# Side-chain preferences at an antibody interface with Cas2

## The covered surface

The binder covers a patch of helices, loops and strands on the CRISPR-associated endoribonuclease Cas2 from Bacillaceae. This surface mixes exposed arginines and acidic groups with aromatic and aliphatic side chains. The binder is an antibody Fv, made of heavy and light variable domains.

Target sequence: MRSEMLQRKYYLICYDIENTKKRNKLAKWLLNYGIRVQKSVFEAYLSERDLEEMMQGAKPFIENGDSLRVYELTSEAYRNKRVIGEQLDYLPWENVII

Starting design: VH: QVQLKESGPGLVAPSQSLSITCTVSGFSLGLRNVHWVRQPPGKGLEWLGMMKYFNGKHYNSALKSRLSISKDNSKSQVFLKMNSLQTDDTAMYYCASDLNPDSYVLDYWGQGTSVTVSS VL: DIVMTQSPSSLAMSVGQKVTMNCKSSQSLFSSKFNINFLAWYQQKPGQSPKLLIYFASNRYSGVPDRFIGSGSGTDFTLTISSVEAEDLADYFCQQSYSSISTFGGGTKVEIK

Folding the sequences together gives this model.
């Protein structure tokens, strides 16, 4: 309980929204929480409280047939991702002390 | 070693804008929230808003139309702007960091900067 | 917005007396998900910035003396100073952090006779 509240985690946020106005508004909302890495894909580094706030604020933009999916990533999974093509902004992370 | 220090104009005329800078050290602005709180002379504390460790912001509902908060992570600075100042905006202005990003509990406070709104 | 109401607005006590002050919120500050009441208490001595005393209703912050006791749940919270000392002359504020729009109570002024 307390340890999870104190810990931020990496998230992959993917959505499929048919209505263009609502899709654009969802993207604007998500920019408060993460970085846009593809047209309908965001990465975020969030506390549980901020994740819940993000998800609650996303609800008005989801209609029948639409979806938003959130996948929790381990720090290792996030750091070890591989990218082909344009590299975008990076999320912050705590430095590893050597 | 966490420290916050506010820097502001001191005296501002009515109808003008207030700009205050909070310079932080001992933590990264990408890792902690920073809050703004003011205190009119002889009165209580009024929460103004928060700059989240990411790009999110929240504002006092009554003041939202006049407030703008931003930051520059590379300079370790958080900025408060308030438009359309009136004499009742006279206060000590504080910035503070939270205990952790989920708590919004203010464990470190700056010394404050006094702002007087007067002709 | 969540309204925070403190009482009394002021009080005066002799050294060694028990001080009790109250904070009431317009809605519950309890999160069943985190099992936390999002209520904090601050002390502000004359001419100083506020200092954190109690977080999550009952947890003493580092360096806070044992005489400061936070209690309560939901909408009703209490700060107790079990045996007040001269250095406890201050204003005391409660704060809710349940909402992303935080609010403070109006304060309780504690004077030492």
């Amino acid at each position: 309980m307390r340890s999870e509240m104190l810990q931020r985690k990496y998230y992959l946020i993917c959505y499929d929204i048919e209505n263009t106005k609502k899709r654009n508004k969802l993207a604007k909302w998500l920019l408060n929480y993460g970085i846009r890495v593809q047209k309908s894909v965001f990465e975020a580094y969030l506390s549980e409280r901020d994740l819940e706030e993000m998800m609650q604020g996303a609800k008005p933009f989801i209609e029948n047939g639409d979806s938003l999916r959130v996948y929790e990533l381990t720090s290792e999974a996030y750091r070890n991702k591989r990218v082909i093509g344009e590299q975008l902004d990076y999320l912050p992370w705590e430095n590893v002390i050597i | 070693q966490v420290q916050l220090k506010e820097s502001g104009p001191g005296l501002v005329a009515p109808s003008q804008s207030l700009s205050i800078t909070c310079t932080v050290s001992g933590f990264s602005l990408g890792l902690r929230n920073v809050h703004w709180v003011r205190q009119p002379p002889g009165k209580g504390l009024e929460w103004l808003g928060m700059m989240k460790y990411f790009n999110g912001k929240h504002y006092n509902s009554a003041l939202k139309s006049r407030l703008s908060i931003s930051k520059d992570n590379s300079k370790s600075q958080v900025f408060l702007k308030m438009n359309s100042l009136q004499t009742d905006d006279t206060a000590m202005y504080y910035c503070a960091s939270d205990l952790n990003p989920d708590s919004y509990v203010l464990d470190y406070w700056g010394q404050g900067t006094s702002v007087t709104v007067s002709s | 917005d969540i309204v925070m109401t403190q009482s009394p607005s002021s009080l005066a006590m002799s050294v060694g007396q028990k001080v009790t002050m109250n904070c009431k919120s317009s809605q519950s500050l309890f999160s069943s998900k985190f099992n936390i009441n999002f209520l904090a208490w601050y002390q502000q001595k004359p001419g100083q910035s506020p200092k954190l005393l109690i977080y999550f209703a009952s947890n003493r912050y580092s360096g806070v003396p044992d005489r400061f006791i936070g209690s309560g749940s939901g909408t009703d919270f209490t700060l107790t100073i079990s045996s007040v000392e001269a250095e406890d002359l201050a204003d005391y504020f409660c704060q809710q952090s349940y909402s992303s729009i935080s609010t403070f109570g109006g304060g309780t002024k504690v004077e030492i006779k």

All structures and binding effects described here come from computation, and none from experiment. Numbering runs sequentially along each chain, without an antibody numbering scheme. Binder residues are marked heavy or light, and unmarked residues belong to the target. Each mutant is built on, and compared with, the working design, the highest-ranked sequence up to that point.

At the outset, heavy CDR-H1 lies against R8, and CDR-H2 spans N32, Y33 and D50. CDR-H3 reaches S47 and R49, while the light chain meets R2, M5, E48 and R49.

## The light-chain rim and CDR-H1

Light F34Y together with light F56L leaves predicted binding essentially unchanged. The tyrosine keeps the phenylalanine's contact with E48 and rests on L6 instead of M5, while the leucine gives up the contact with R2. Neither original ring appears indispensable, and the starting sequence remains the working design.

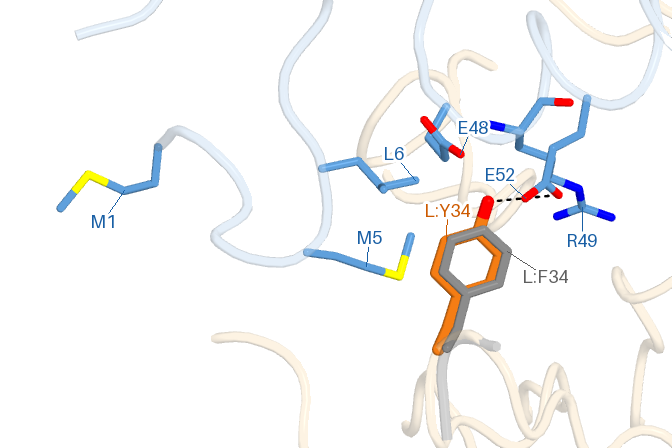
Light F34Y near target M5, L6 and E48, with the old side chain in gray, the new one in orange and target residues in blue. These views use one predicted model apiece and draw its polar contacts as dashes; only those that persist from model to model count as bonds in the text.

With heavy G30L and heavy L31D, the modelled interface improves. The glycine only grazes R8 and P92, whereas heavy L30 lies against W93 and E94 and hydrogen-bonds to R8 through its backbone. Heavy D31 exchanges the old leucine's packing and backbone hydrogen bond for a salt bridge with R8, although heavy P101 loses its packing there. Added nonpolar contact and charge pairing are both plausible contributors, and the pair enters the working design.

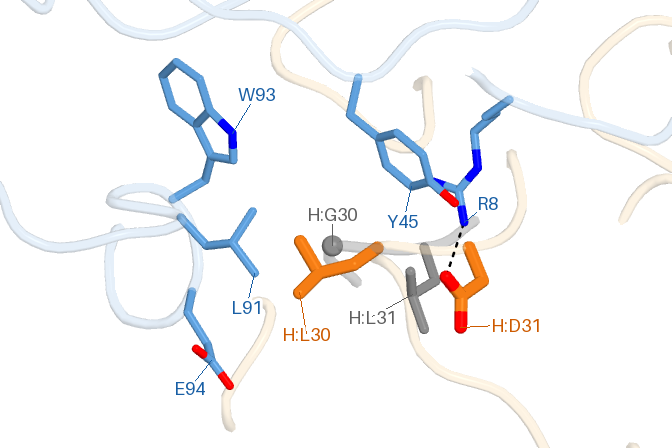
Heavy G30L and L31D beside target R8, W93 and E94.

A mutant combining heavy L30K and light S100G ranks about level with the working design. The lysine retains the backbone bond to R8 but not the packing on W93 and E94, and the glycine gives up a hydrogen bond to E53. New contacts from heavy P101 to R8 and heavy D102 to the E48 backbone may offset these losses. Neither replacement is kept.

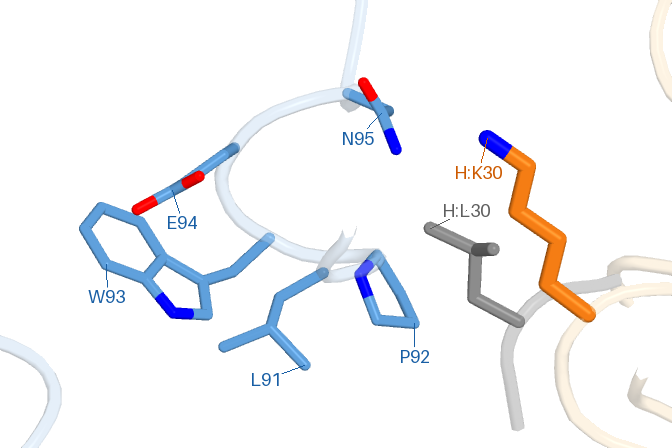
Heavy L30K beside the target loop containing P92, W93 and E94.

## CDR-H2 and CDR-H3 around R8 and D50

Heavy K52N is predicted to weaken binding greatly. The lysine forms a salt bridge with D50, which a shorter, neutral asparagine cannot reproduce. The mutant cannot be placed on the target with confidence, so its contacts are unknown and loss of the charge pair is only a likely explanation. The lysine stays.

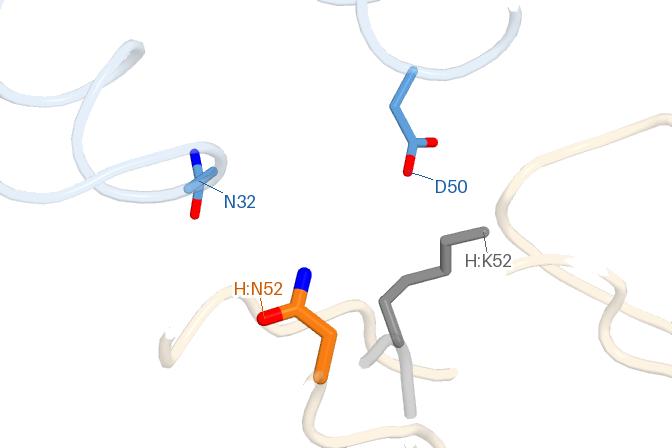
Heavy K52N with target N32 and D50.

Predicted binding is improved by heavy P101I. The proline now makes only glancing contact with R8 and D50, but isoleucine sits against R8 and S47. Its branched side chain probably fills this space better, and an arginine offers a hydrocarbon stem to pack against. Elsewhere, light F56 gains contact with M1 and heavy Y53 loses contact with L46. The replacement is carried forward.

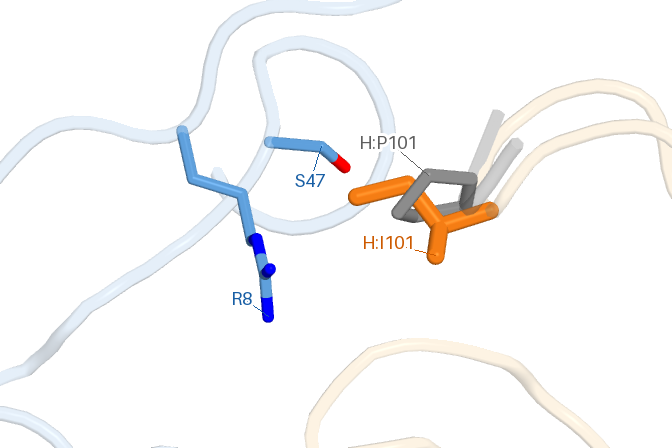
Heavy P101I next to target R8 and S47.

The mutant carrying heavy F54Y ranks lower. Both rings touch N32, Y33, L46 and D50, and the tyrosine adds a hydrogen bond to D50, while heavy D102 loses one to the R49 backbone. A hydroxyl must shed water to enter an interface, and the new bond may not repay that cost. Phenylalanine is retained.

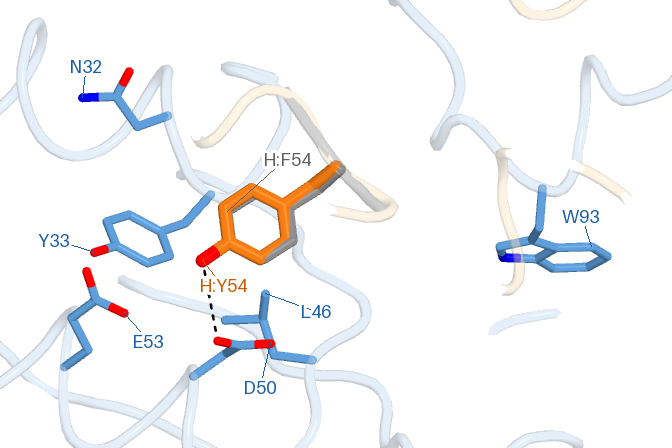
Heavy F54Y among target N32, Y33, L46 and D50.

Heavy G56A with light Y98F is predicted to be helpful. Each preserves its backbone hydrogen bond, to N32 and R49 respectively, and the alanine's methyl adds contact with Y33. Heavy Y53 gains packing and a further hydrogen bond at S47, heavy N55 bonds to the backbone of target L31, and heavy D102 no longer sits close to the like-charged D50. The interface seems to settle more snugly, though the benefit cannot be assigned to either replacement. Both join the working design.

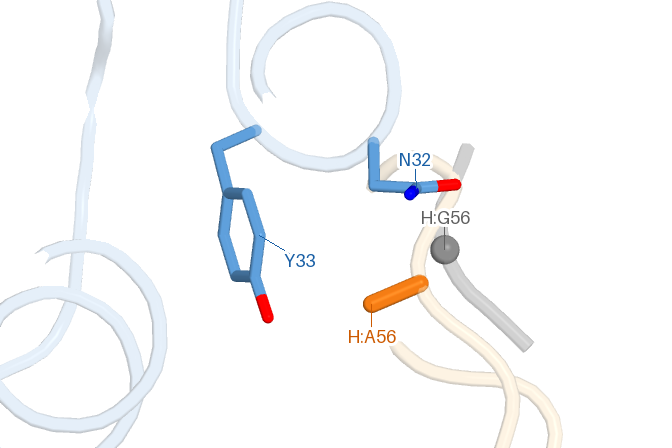
Heavy G56A beside target N32 and Y33.

The modelled interface deteriorates with heavy Y53I and light F34L. Isoleucine still touches R8 and W93 but loses the tyrosine's packing and hydrogen bonds at S47 and D50. The leucine keeps M5 while losing E48 and R49, and the salt bridge from heavy D31 to R8 also disappears. Loss of the tyrosine's polar network is a plausible cause, but the light-chain change may contribute. Both are discarded.

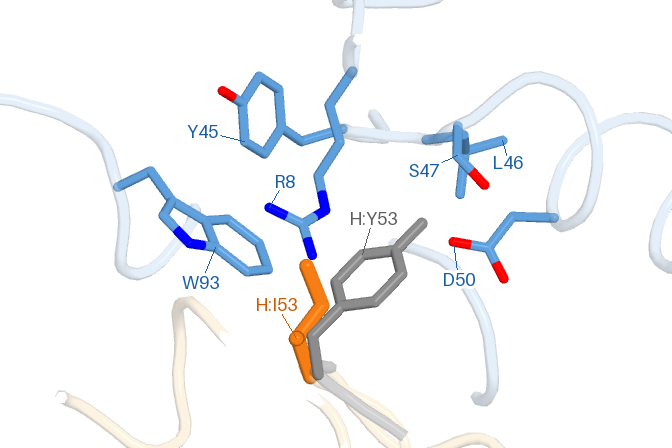
Heavy Y53I among target R8, S47, D50 and W93.

Heavy I101P, which restores the starting residue, is predicted to weaken binding sharply. Packing on R8 and S47 gives way to marginal contact, and the binder shifts on the target. Heavy L30 loses its hold on W93, heavy Y53 loses a hydrogen bond to S47, and heavy D102 comes close to D50 again. The isoleucine, which stays, thus appears to support contacts well beyond its own.

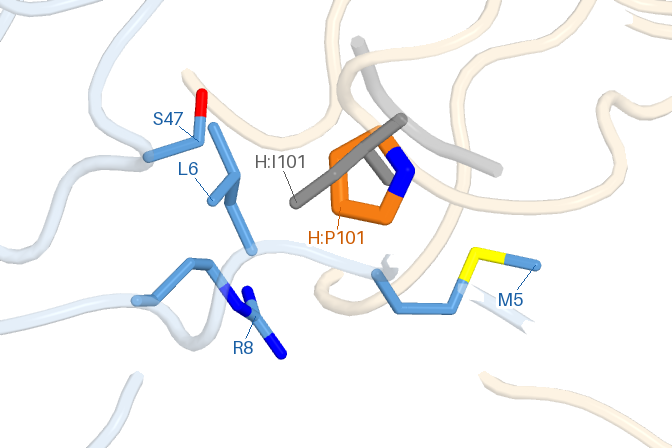
Heavy I101P near target R8 and S47.

## The framework edge and the heavy-chain loops

Light Y55A, a framework replacement, is predicted to be harmless. The tyrosine only brushes R2, and alanine makes no lasting contact with the target. So peripheral a ring probably contributes little, and the working design does not change.

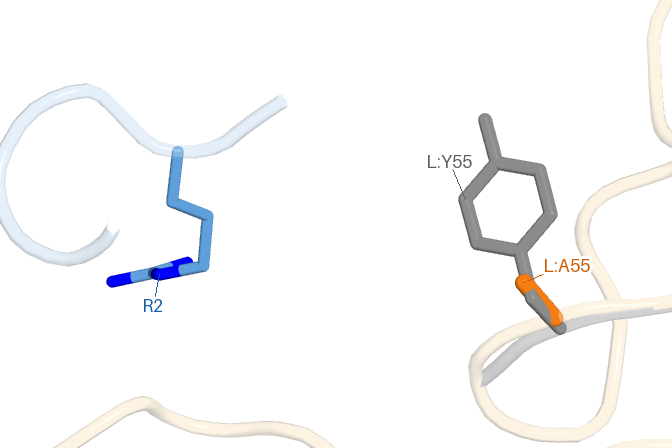
Light Y55A near target R2.

With heavy F54R, predicted binding is greatly reduced. In the working design, the phenylalanine now nestles among N32, Y33, G34, L91, P92 and W93. Arginine keeps Y33, bonds to the N32 backbone and forms a salt bridge with D50, but it abandons the L91–W93 loop and the binder moves. As with tyrosine, a new polar interaction accompanies a poorer result, suggesting that this site prefers a nonpolar occupant. The arginine is not adopted.

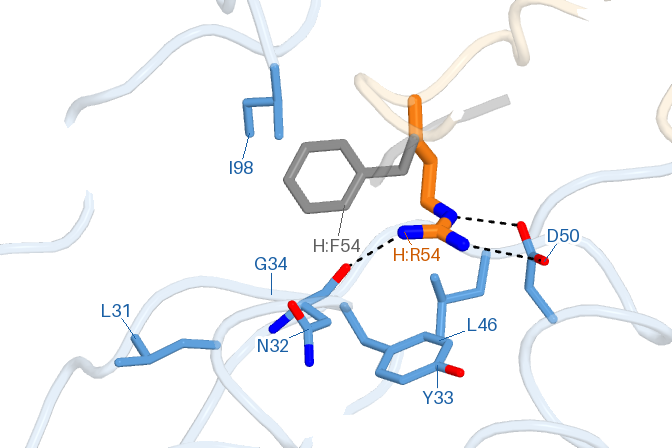
Heavy F54R with target N32, Y33, G34 and D50.

Heavy F54V paired with light I101V makes little difference to the ranking. Heavy V54 retains only the Y33 contact, and neither residue at light position 101 engages the target steadily. Heavy N55 gains a backbone bond to N32, while heavy Y53 loses some of its hold on S47. The contacts do not fully explain this tolerance, but it fits the idea that nonpolar character matters more than size at heavy position 54. The pair is not carried forward.

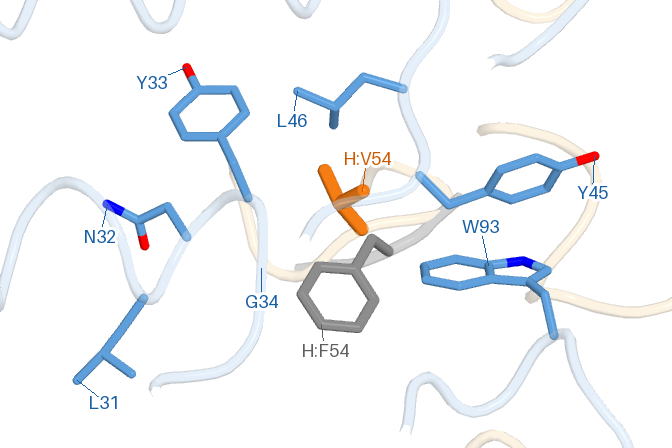
Heavy F54V near target N32, Y33 and W93.

The combination of heavy L99D and light S100R ranks far lower. The aspartate touches R2, where leucine has no steady contact, but forms no salt bridge. The arginine, like the serine before it, merely skims E53. Heavy Y53 loses contacts with S47, and heavy D102 loses its bond to the E48 backbone and approaches D50. Either new charge might disturb the neighbouring loops, and both are dropped.

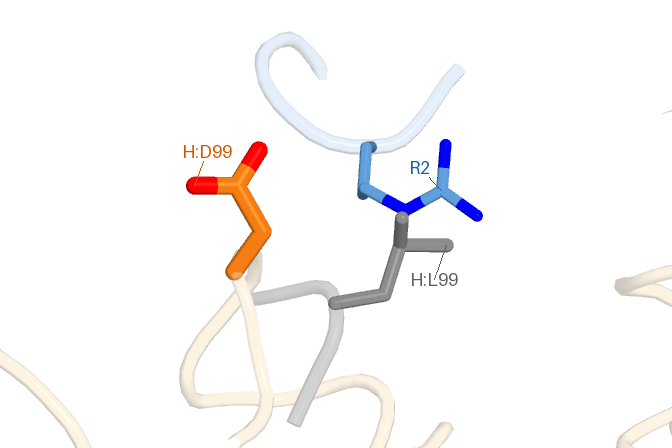
Heavy L99D near target R2.

Heavy S103N is predicted to be very harmful. Neither residue makes much contact: serine lightly meets M5 and R49, and asparagine L6 and R49. Heavy Y53, however, loses its hydrogen bonds to S47 and bonds to the Y45 backbone instead, while the backbone bond to R8 passes from heavy L30 to heavy D31. The effect is probably indirect, perhaps because the larger side chain reshapes CDR-H3. Serine is kept.

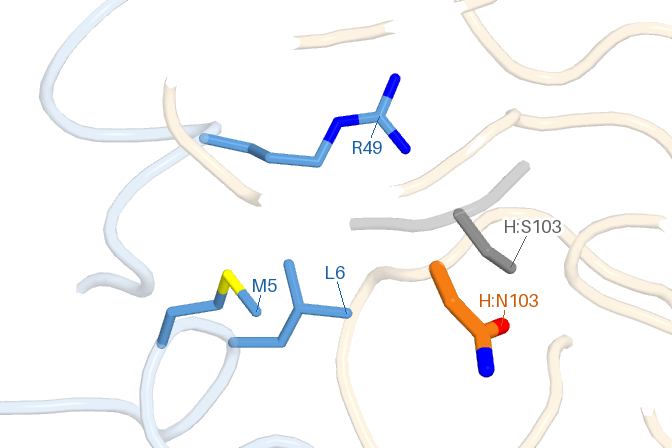
Heavy S103N near target M5, L6 and R49.

When heavy L30G is combined with heavy Y53F, the modelled interface deteriorates severely. Glycine loses the leucine's packing on P92 and W93 and its backbone bonds to R8 and W93. Phenylalanine rests only on R8 and, lacking a hydroxyl, makes none of the tyrosine's hydrogen bonds. Heavy D102 also loses bonds to the E48 and R49 backbones. Two adjacent anchors are disrupted together, so their shares cannot be separated, and neither replacement is retained.

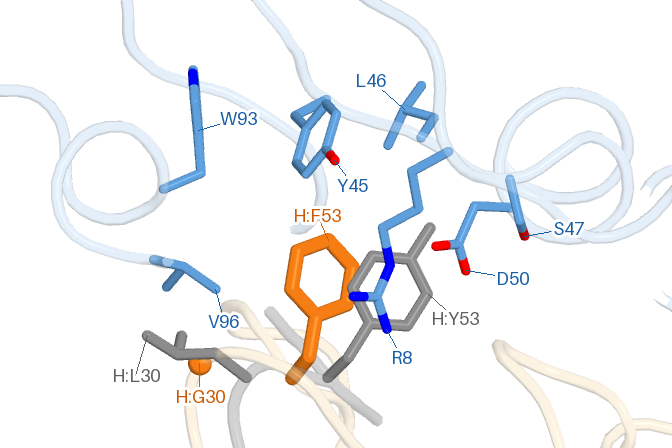
Heavy L30G and Y53F with target R8, S47, D50 and W93.

## The light chain at the N-terminal helix

Predicted binding is about the same with light F56M. The phenylalanine by now rests on M5, and methionine finds no steady partner. As with the earlier leucine, losing this ring seems to cost little, and the working design stands.

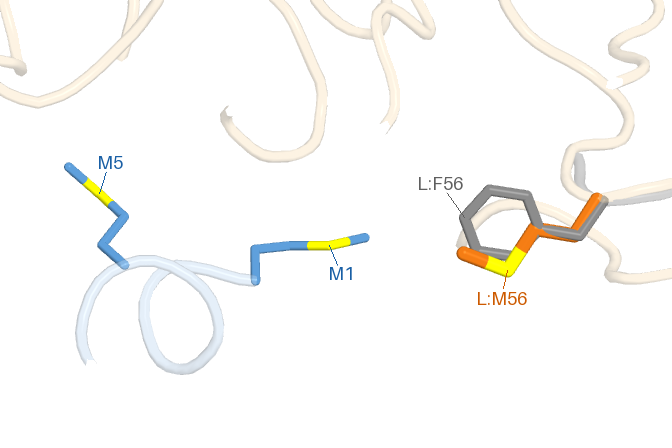
Light F56M near target M1 and M5.

Light I36L is likewise predicted to be harmless. Isoleucine lies against M5, whereas leucine only grazes R2. Heavy Y53 loses a hydrogen bond to S47 and light F34 loses contact with R49, with no clear effect on rank. This edge appears tolerant of side-chain shape, and isoleucine remains.

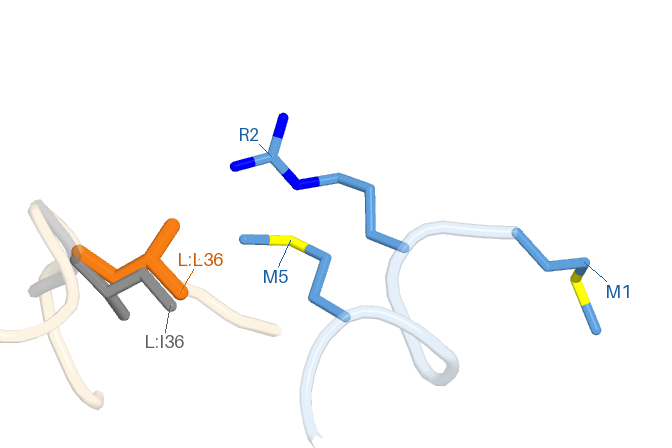
Light I36L near target R2 and M5.

## The assembled interface

The best design overall carries heavy G30L, L31D, G56A and P101I, with light Y98F. It ranks far higher than the starting design, and its interface is predicted with confidence.

Final design: VH: QVQLKESGPGLVAPSQSLSITCTVSGFSLLDRNVHWVRQPPGKGLEWLGMMKYFNAKHYNSALKSRLSISKDNSKSQVFLKMNSLQTDDTAMYYCASDLNIDSYVLDYWGQGTSVTVSS VL: DIVMTQSPSSLAMSVGQKVTMNCKSSQSLFSSKFNINFLAWYQQKPGQSPKLLIYFASNRYSGVPDRFIGSGSGTDFTLTISSVEAEDLADYFCQQSFSSISTFGGGTKVEIK

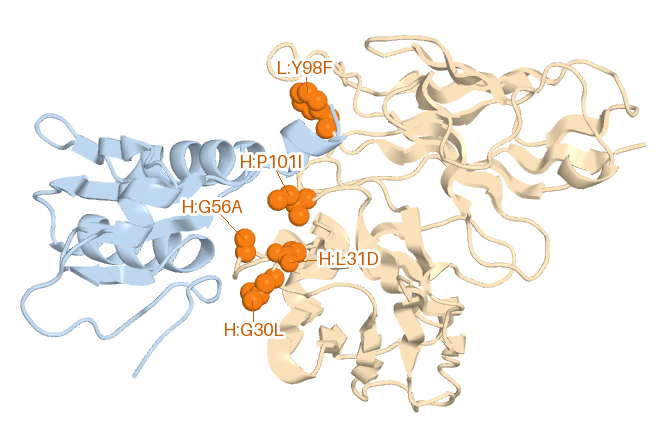
The final complex, with the target in pale blue, the binder in pale orange and side chains that differ from the start as orange spheres.

The predictions favor a heavy chain anchored around R8, S47 and D50. The clearest preferences, from single replacements, are lysine at heavy 52 to pair with D50, isoleucine at heavy 101 to pack on R8 and S47, a small serine at heavy 103, and a nonpolar side chain at heavy 54 against Y33. Paired replacements support tyrosine at heavy 53 for hydrogen bonds to S47 and D50, aspartate at heavy 31 opposite R8, and alanine at heavy 56 with phenylalanine at light 98. Leucine suits heavy 30 beside W93, though lysine appears tolerated. Heavy D102, never varied, ties CDR-H3 to S47–R49, while light positions 36, 55 and 56 are permissive.

The predictions disfavor neutralizing heavy K52, proline at heavy 101, asparagine at heavy 103, tyrosine or arginine at heavy 54, and aspartate at heavy 99 combined with arginine at light 100. Overall, they favor added packing and charge pairing that leave the hydrogen-bond network around S47 and D50 largely intact.